# Designing a minibinder against a ribbon-helix-helix protein

The surface this binder covers spans helices, strands and loops of its target, a ribbon-helix-helix domain-containing protein from Gammaproteobacteria. All structures and outcomes here are computed, with nothing measured in a lab.

Target sequence: MKKTFKTRNAELAGIGRTSFRLEDTTWTALDMLAAKRGIRWQNWASEVLATQPDAPNRTALIRAALADELMAEQIHTIAESGSVEADSHHEIIGNGYWRLNDEQLQSELDGATIVTRDSSFAAFTLLTGYKDKSYGGSPFVIIQNELRGQLHLMIAPDVD

Starting binder, 63 residues: SSDDEYDEARHFLPRIYKKVKKEIKKYAEDDDDNDDVEEILEIVERQMKRILKFIYKFFEIIQ

Predicted starting complex, target first:
Amino acid sequence: MKKTFKTRNAELAGIGRTSFRLEDTTWTALDMLAAKRGIRWQNWASEVLATQPDAPNRTALIRAALADELMAEQIHTIAESGSVEADSHHEIIGNGYWRLNDEQLQSELDGATIVTRDSSFAAFTLLTGYKDKSYGGSPFVIIQNELRGQLHLMIAPDVD
Amino acid sequence: SSDDEYDEARHFLPRIYKKVKKEIKKYAEDDDDNDDVEEILEIVERQMKRILKFIYKFFEIIQ
């Protein structure tokens, strides 16, 4: 087995001329993620770097964003397949877990009291809150998937 | 019990790790020698632990 690095150079919007040296495997994964979004790797990288324009290590930021996007993709995949093991608490759709699309997420947020928000992940925002003030503290956690068109996860202790 | 209600995240997040590992290994020609793959998986594990702590701390507080 050989480890093959490739350097790609690009003019990135808002950043300027930039180069990255990554292993071929990493470039392949990055190209696949960008293609799923209908964009080129340069657009993907520009968006990532724009979140932290003063980051001292741009390659590390790229790798962290790749990891977070891979996680977000798998949350979406699991949420889509939620009926596969209907008798298990391990499924996305089951006791204590709900999948939400964008419209359902907005509906939950409109009816909720949001307590905390953690936006420090590249592809997620974590939310805590209570579903309705009239319920006296029915709590939830939402993992908001920041990738376009992908499903979100709501976690709550009881279904009823 | 309320402790059983918080166990769901402990099962869900390791499943994400397994699927990410499977997905990224598709791009490796051999299964155990890619430093970028290992670094990415370490990041995934750290982010999973952060998410678990966030969920656990919130549900523990509200009892």

Edited residues belong to the binder, and those they touch belong to the target.

## Step 1

Q: The starting design has no reliable pose to show contacts. What does E8Q+Q47R, one edit in each binder helix, do to the complex's predicted strength?

A: It strengthens it greatly, giving a new running best. Gln8 meets Asn95, while Arg47 lies against Met71 and Phe121 and forms a salt bridge with Asp68. That charge pair may anchor the binder, though neither edit is tested alone.

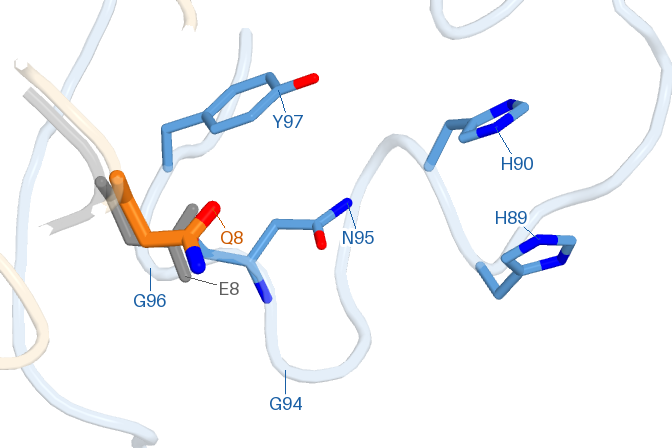
E8Q near target Asn95, Gly96 and Tyr97, with the old side chain gray, the new orange and target residues blue. These views use one predicted model apiece and draw its polar contacts as dashes; the discussion ignores those that don't recur across predictions.

## Step 2

Q: Leu13 has no steady contact, Asp33 and Asp36 graze the target's N-terminal region, and Ile55 touches Ile155. Is L13N+D33T+D36N+I55S predicted to bind worse than the running best?

A: Yes, far worse, with no reliable pose. Replacing two hydrophobic side chains with polar ones may undermine the binder's fold or its interface.

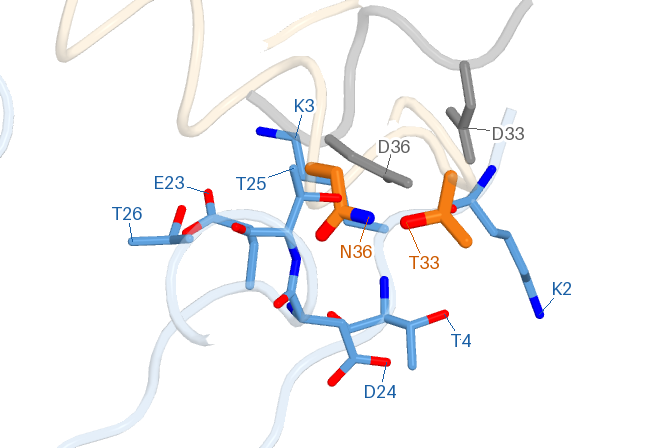
D36N and D33T overlaid on the earlier pose, near target Lys2, Lys3 and Thr25.

## Step 3

Q: Tyr27 rests on Thr28, Ala29 and Met32, while Met48 brushes Met71. Is Y27M+M48F bad news for predicted binding?

A: Yes, very bad news: the model cannot place the binder confidently. Tyrosine's broad ring may be missed, or phenylalanine may crowd position 48.

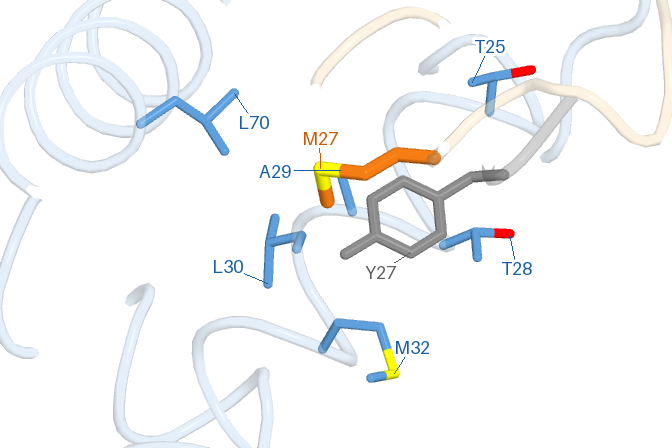
Y27M overlaid on the earlier pose, near target Thr28, Ala29 and Met32.

## Step 4

Q: Arg15 and Lys19 both lean on Ile78, and Lys19 also on Gln74. Is predicted binding enhanced by R15W+K19V?

A: No, it is sharply diminished, and the pose becomes uncertain. Valine lacks lysine's reach and suits helices less well, though the bulky tryptophan could also be responsible.

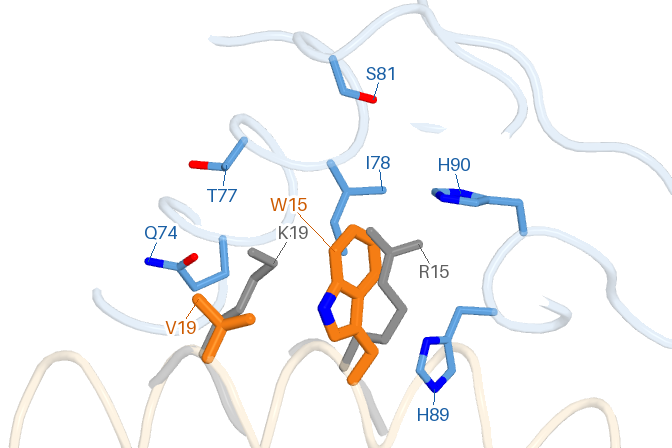
R15W and K19V near target Gln74, Thr77 and Ile78.

## Step 5

Q: Phe12 touches Ile78 and Leu153, Asp32 grazes Met1, Glu39 pairs with Arg63 near the like-charged target Glu23, and Val44 touches Ala67 and Met71. Can F12W+D32L+E39W+V44W be regarded as beneficial for predicted engagement?

A: No, it is highly detrimental, leaving no dependable pose. Three tryptophans may overcrowd the interface, and one removes a salt bridge.

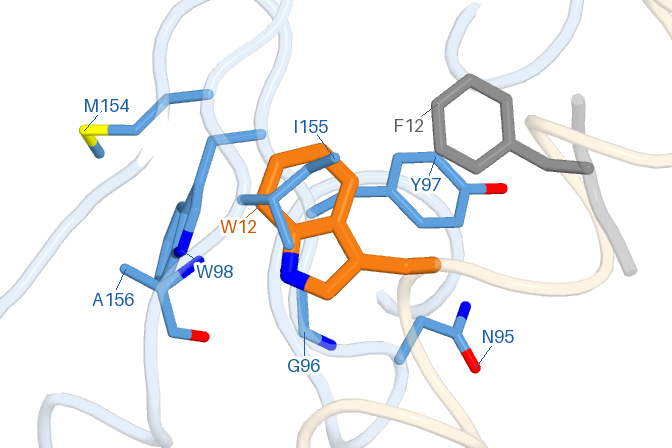
F12W overlaid on the earlier pose, near target Tyr97 and Ile155.

## Step 6

Q: Lys19 contacts Gln74 and Ile78, and Ile55 contacts Ile155. What does K19M+I55Y do to the complex's predicted strength?

A: It weakens it greatly, and no clear pose emerges. Methionine keeps lysine's reach without its charge, while tyrosine adds bulk; either could matter.

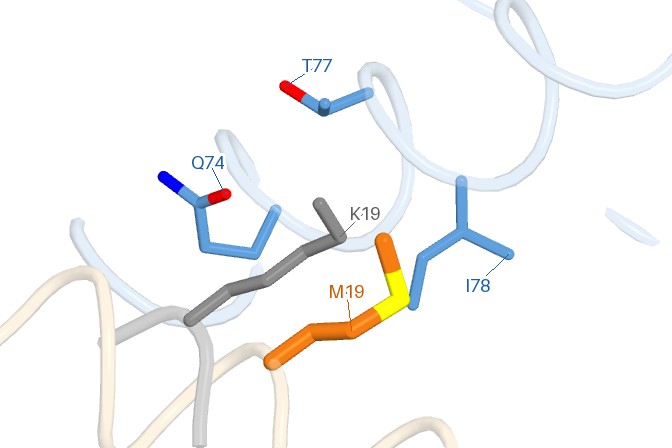
K19M overlaid on the earlier pose, near target Gln74, Thr77 and Ile78.

## Step 7

Q: Binder Glu23 only skims Lys36 and Gln74. Is E23S predicted to bind worse than the running best?

A: No, it's better, and becomes the running best. Ser23 settles against Met32, and binder Ile24 reaches Ala29, although a few other contacts lapse. A small, uncharged side chain probably fits this nonpolar spot more comfortably.

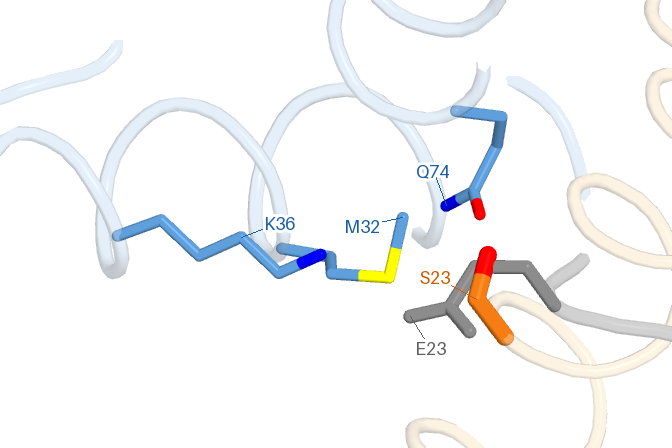
E23S near target Met32, Lys36 and Gln74.

## Step 8

Q: Asp36 grazes Met1 and Lys2, Glu38 touches Thr25, Ile55 touches Val141, and Phe59 covers Pro139, Val141 and Ile155. Is D36N+E38R+I55R+F59Y bad news for predicted binding?

A: Yes, very bad news, with no trustworthy pose. Arginine at 55 would put a charge against a hydrophobic patch, one plausible cause among several.

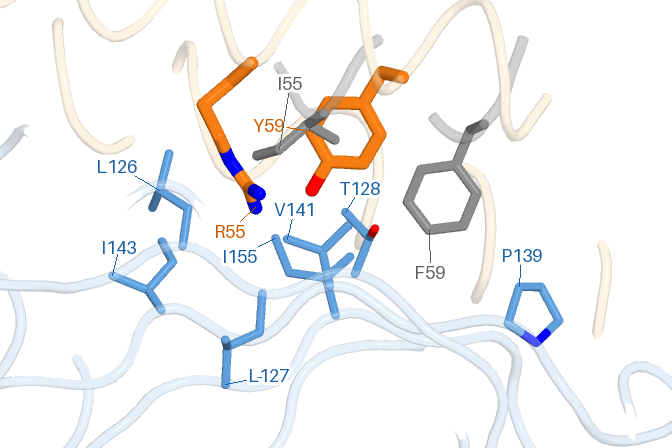
F59Y and I55R overlaid on the earlier pose, near target Pro139, Val141 and Ile155.

## Step 9

Q: Ile16 sits against Met71 and Ile75, and Ser23 against Met32. Is predicted binding enhanced by I16Q+S23N?

A: No, it is greatly diminished, and the placement is unreliable. Glutamine's polar amide likely suits those greasy partners poorly, and asparagine may be too large at 23.

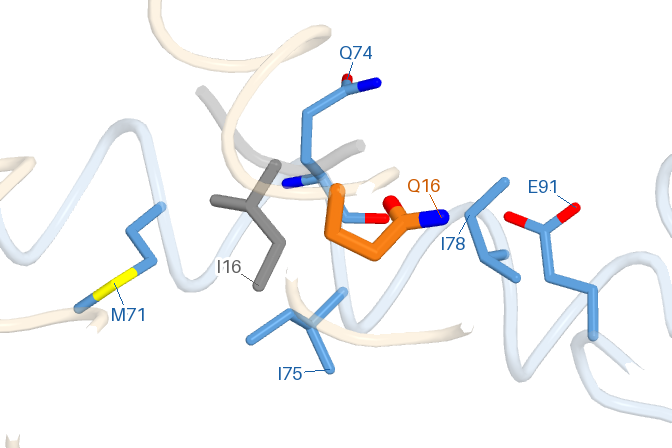
I16Q near target Met71, Gln74 and Ile75.

## Step 10

Q: Phe12 touches Ile78, Tyr97 and Leu153; Phe54 touches Asp118, Leu126 and Thr128. Can F12L+F54Y be regarded as beneficial for predicted engagement?

A: Yes, it is beneficial, and both edits join the running best. Leu12 keeps Ile78 and Tyr97, while Tyr54 hydrogen-bonds to Asp118. The new bond or leucine's smaller size may help.

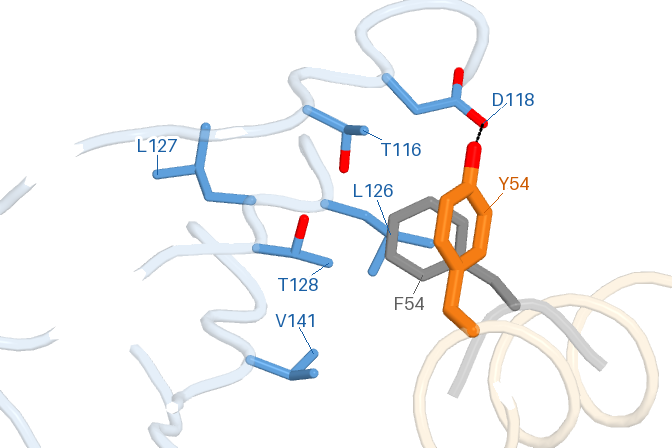
F54Y near target Asp118, Leu126 and Thr128.

## Step 11

Q: Glu5 touches Ala156 and Pro157, Arg15 brushes Ile78, Ile43 covers Arg63, Ala64 and Ala67, and Tyr54 bonds to Asp118. What does E5L+R15Y+I43N+Y54F do to the complex's predicted strength?

A: It strengthens it, and all four edits carry forward. The pose shifts: Leu5 nestles among Pro139, Phe140, Val141, Ile155 and Pro157, Tyr15 meets Val84, Asn43 keeps only Arg63, and Phe54 spreads over the strand around Asp118. Leucine's hydrophobic fit is a plausible contributor, and the Tyr54 hydrogen bond appears dispensable.

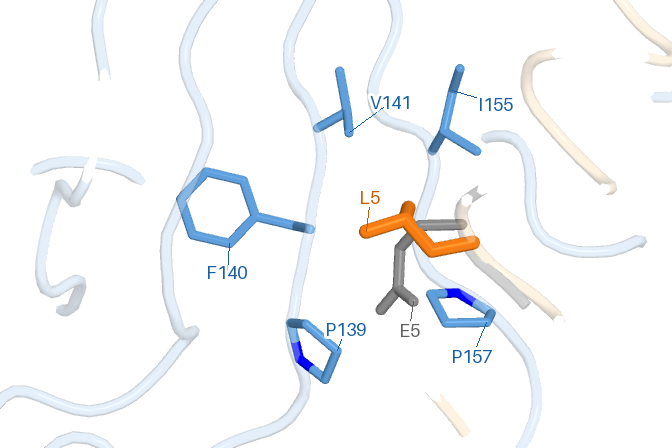
E5L near target Pro139, Val141 and Ile155, with the old binder overlaid on the new pose.

## Step 12

Q: Phe58 lies on Val115, Thr128, Gly129 and Pro139. Is F58Q predicted to bind worse than the running best?

A: No, they're comparable, and Phe58 stays. Gln58 hydrogen-bonds to Thr116, while binder Phe59 picks up Thr128, Tyr130 and Pro139, perhaps compensating for the lost ring.

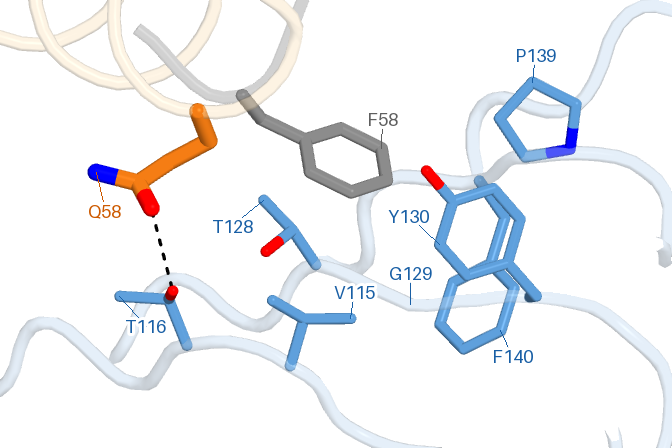
F58Q near target Thr116, Thr128 and Pro139.

## Step 13

Q: Asp4 grazes Pro157, and Ile51 sits among Met71, Phe121, Phe124 and Leu126. Is D4K+I51M bad news for predicted binding?

A: No, neither good nor bad, so neither edit is kept. Lys4 finds no steady partner, and Met51 retains isoleucine's neighbors, suggesting this pocket accepts either hydrophobic shape.

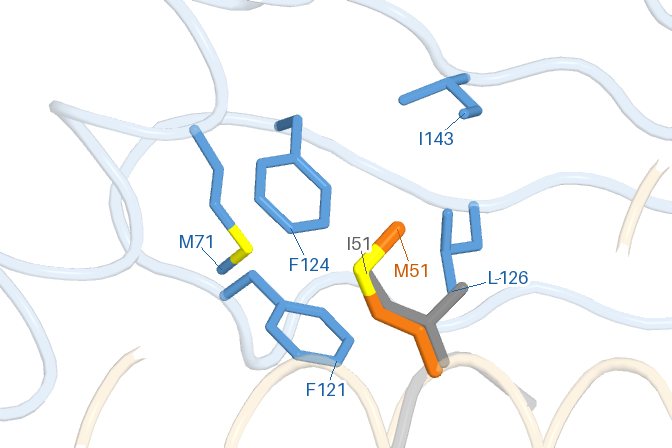
I51M near target Met71, Phe121, Phe124 and Leu126.

## Step 14

Q: Lys18 forms a salt bridge with Glu85, Lys22 skims Ala86, Ile24 touches Leu70, and Ile55 touches Val141. Is predicted binding enhanced by K18D+K22F+I24V+I55M?

A: No, it is severely diminished, without a settled pose. Aspartate at 18 could repel Glu85, though the other edits may contribute.

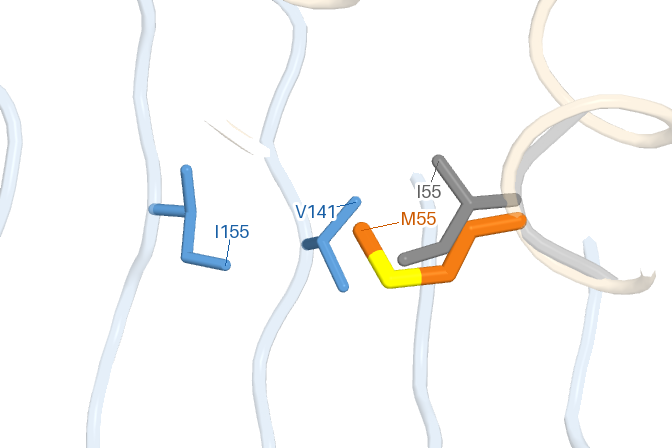
I55M overlaid on the earlier pose, near target Val141 and Ile155.

## Step 15

Q: Gln8 hydrogen-bonds to the Asn95 backbone and touches Tyr97 and Ile155. Can Q8M be regarded as beneficial for predicted engagement?

A: No, it is inconsequential, and Gln8 stays. Met8 loses the Asn95 bond but keeps a backbone hydrogen bond with Tyr97 and adds Gly96 and Pro157. The extra packing may offset the loss.

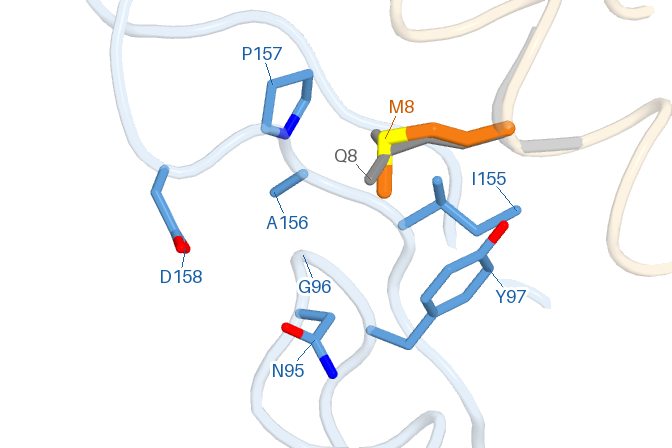
Q8M near target Asn95, Tyr97, Ile155 and Pro157.

## Step 16

Q: Asp4 lies just within reach of Pro157. What does D4K alone do to the complex's predicted strength?

A: Nothing notable, so Asp4 stays. Lys4 rests on Pro157, but charge seems to matter little at this rim.

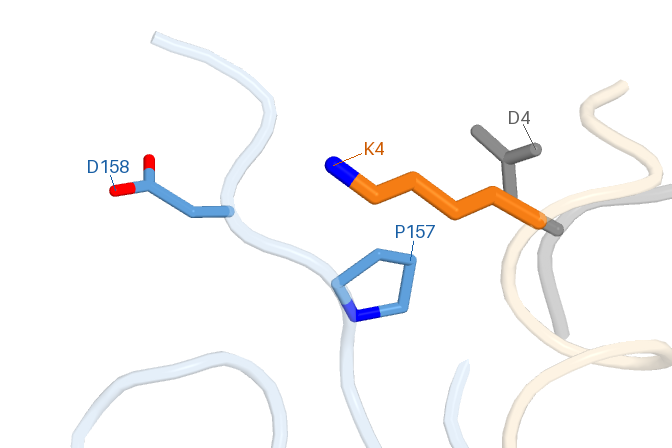
D4K near target Pro157 and Asp158.

## What this target wants

The overall best design comes from step 11 and carries E5L+E8Q+F12L+R15Y+E23S+I43N+Q47R. Its modelled interface is confident, and its predicted binding far exceeds the start's.

Final binder: SSDDLYDQARHLLPYIYKKVKKSIKKYAEDDDDNDDVEEILENVERRMKRILKFIYKFFEIIQ

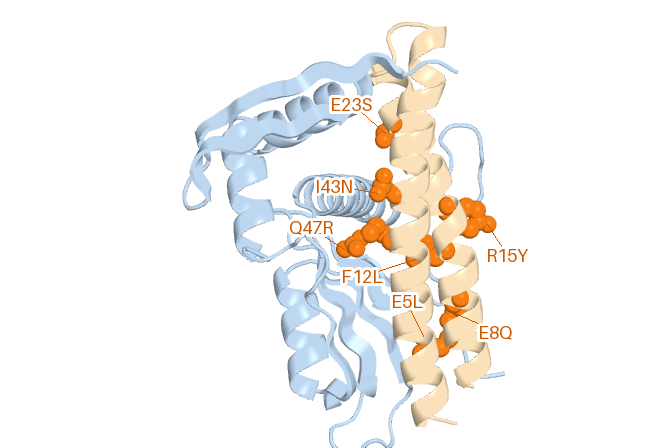
The final complex, target pale blue and binder pale orange, with side chains that differ from the start as orange spheres.

In the binder's first helix, the predictions favor hydrophobic Leu5, Leu12 and Ile16 against target Val141, Tyr97 and Met71, respectively. They favor glutamine or methionine at 8 and a small serine at 23. Binder Lys18 pairs with target Glu85, while Lys19 and Tyr27 lie along target helices.

In the second helix, they favor charge pairs from binder Arg47 to target Asp68 and from binder Glu39 to target Lys3 and Arg63. Nonpolar side chains fill the rest: valine at 44, isoleucine or methionine at 51, an aromatic ring at 54 and isoleucine at 55. Positions 4 and 58 tolerate change.

The predictions argue against piling on tryptophans, reversing the charge at 18, making 16 polar, or replacing Lys19, Tyr27 or Ile55. Each of these warnings comes from combined edits, so blame on any single position remains an inference.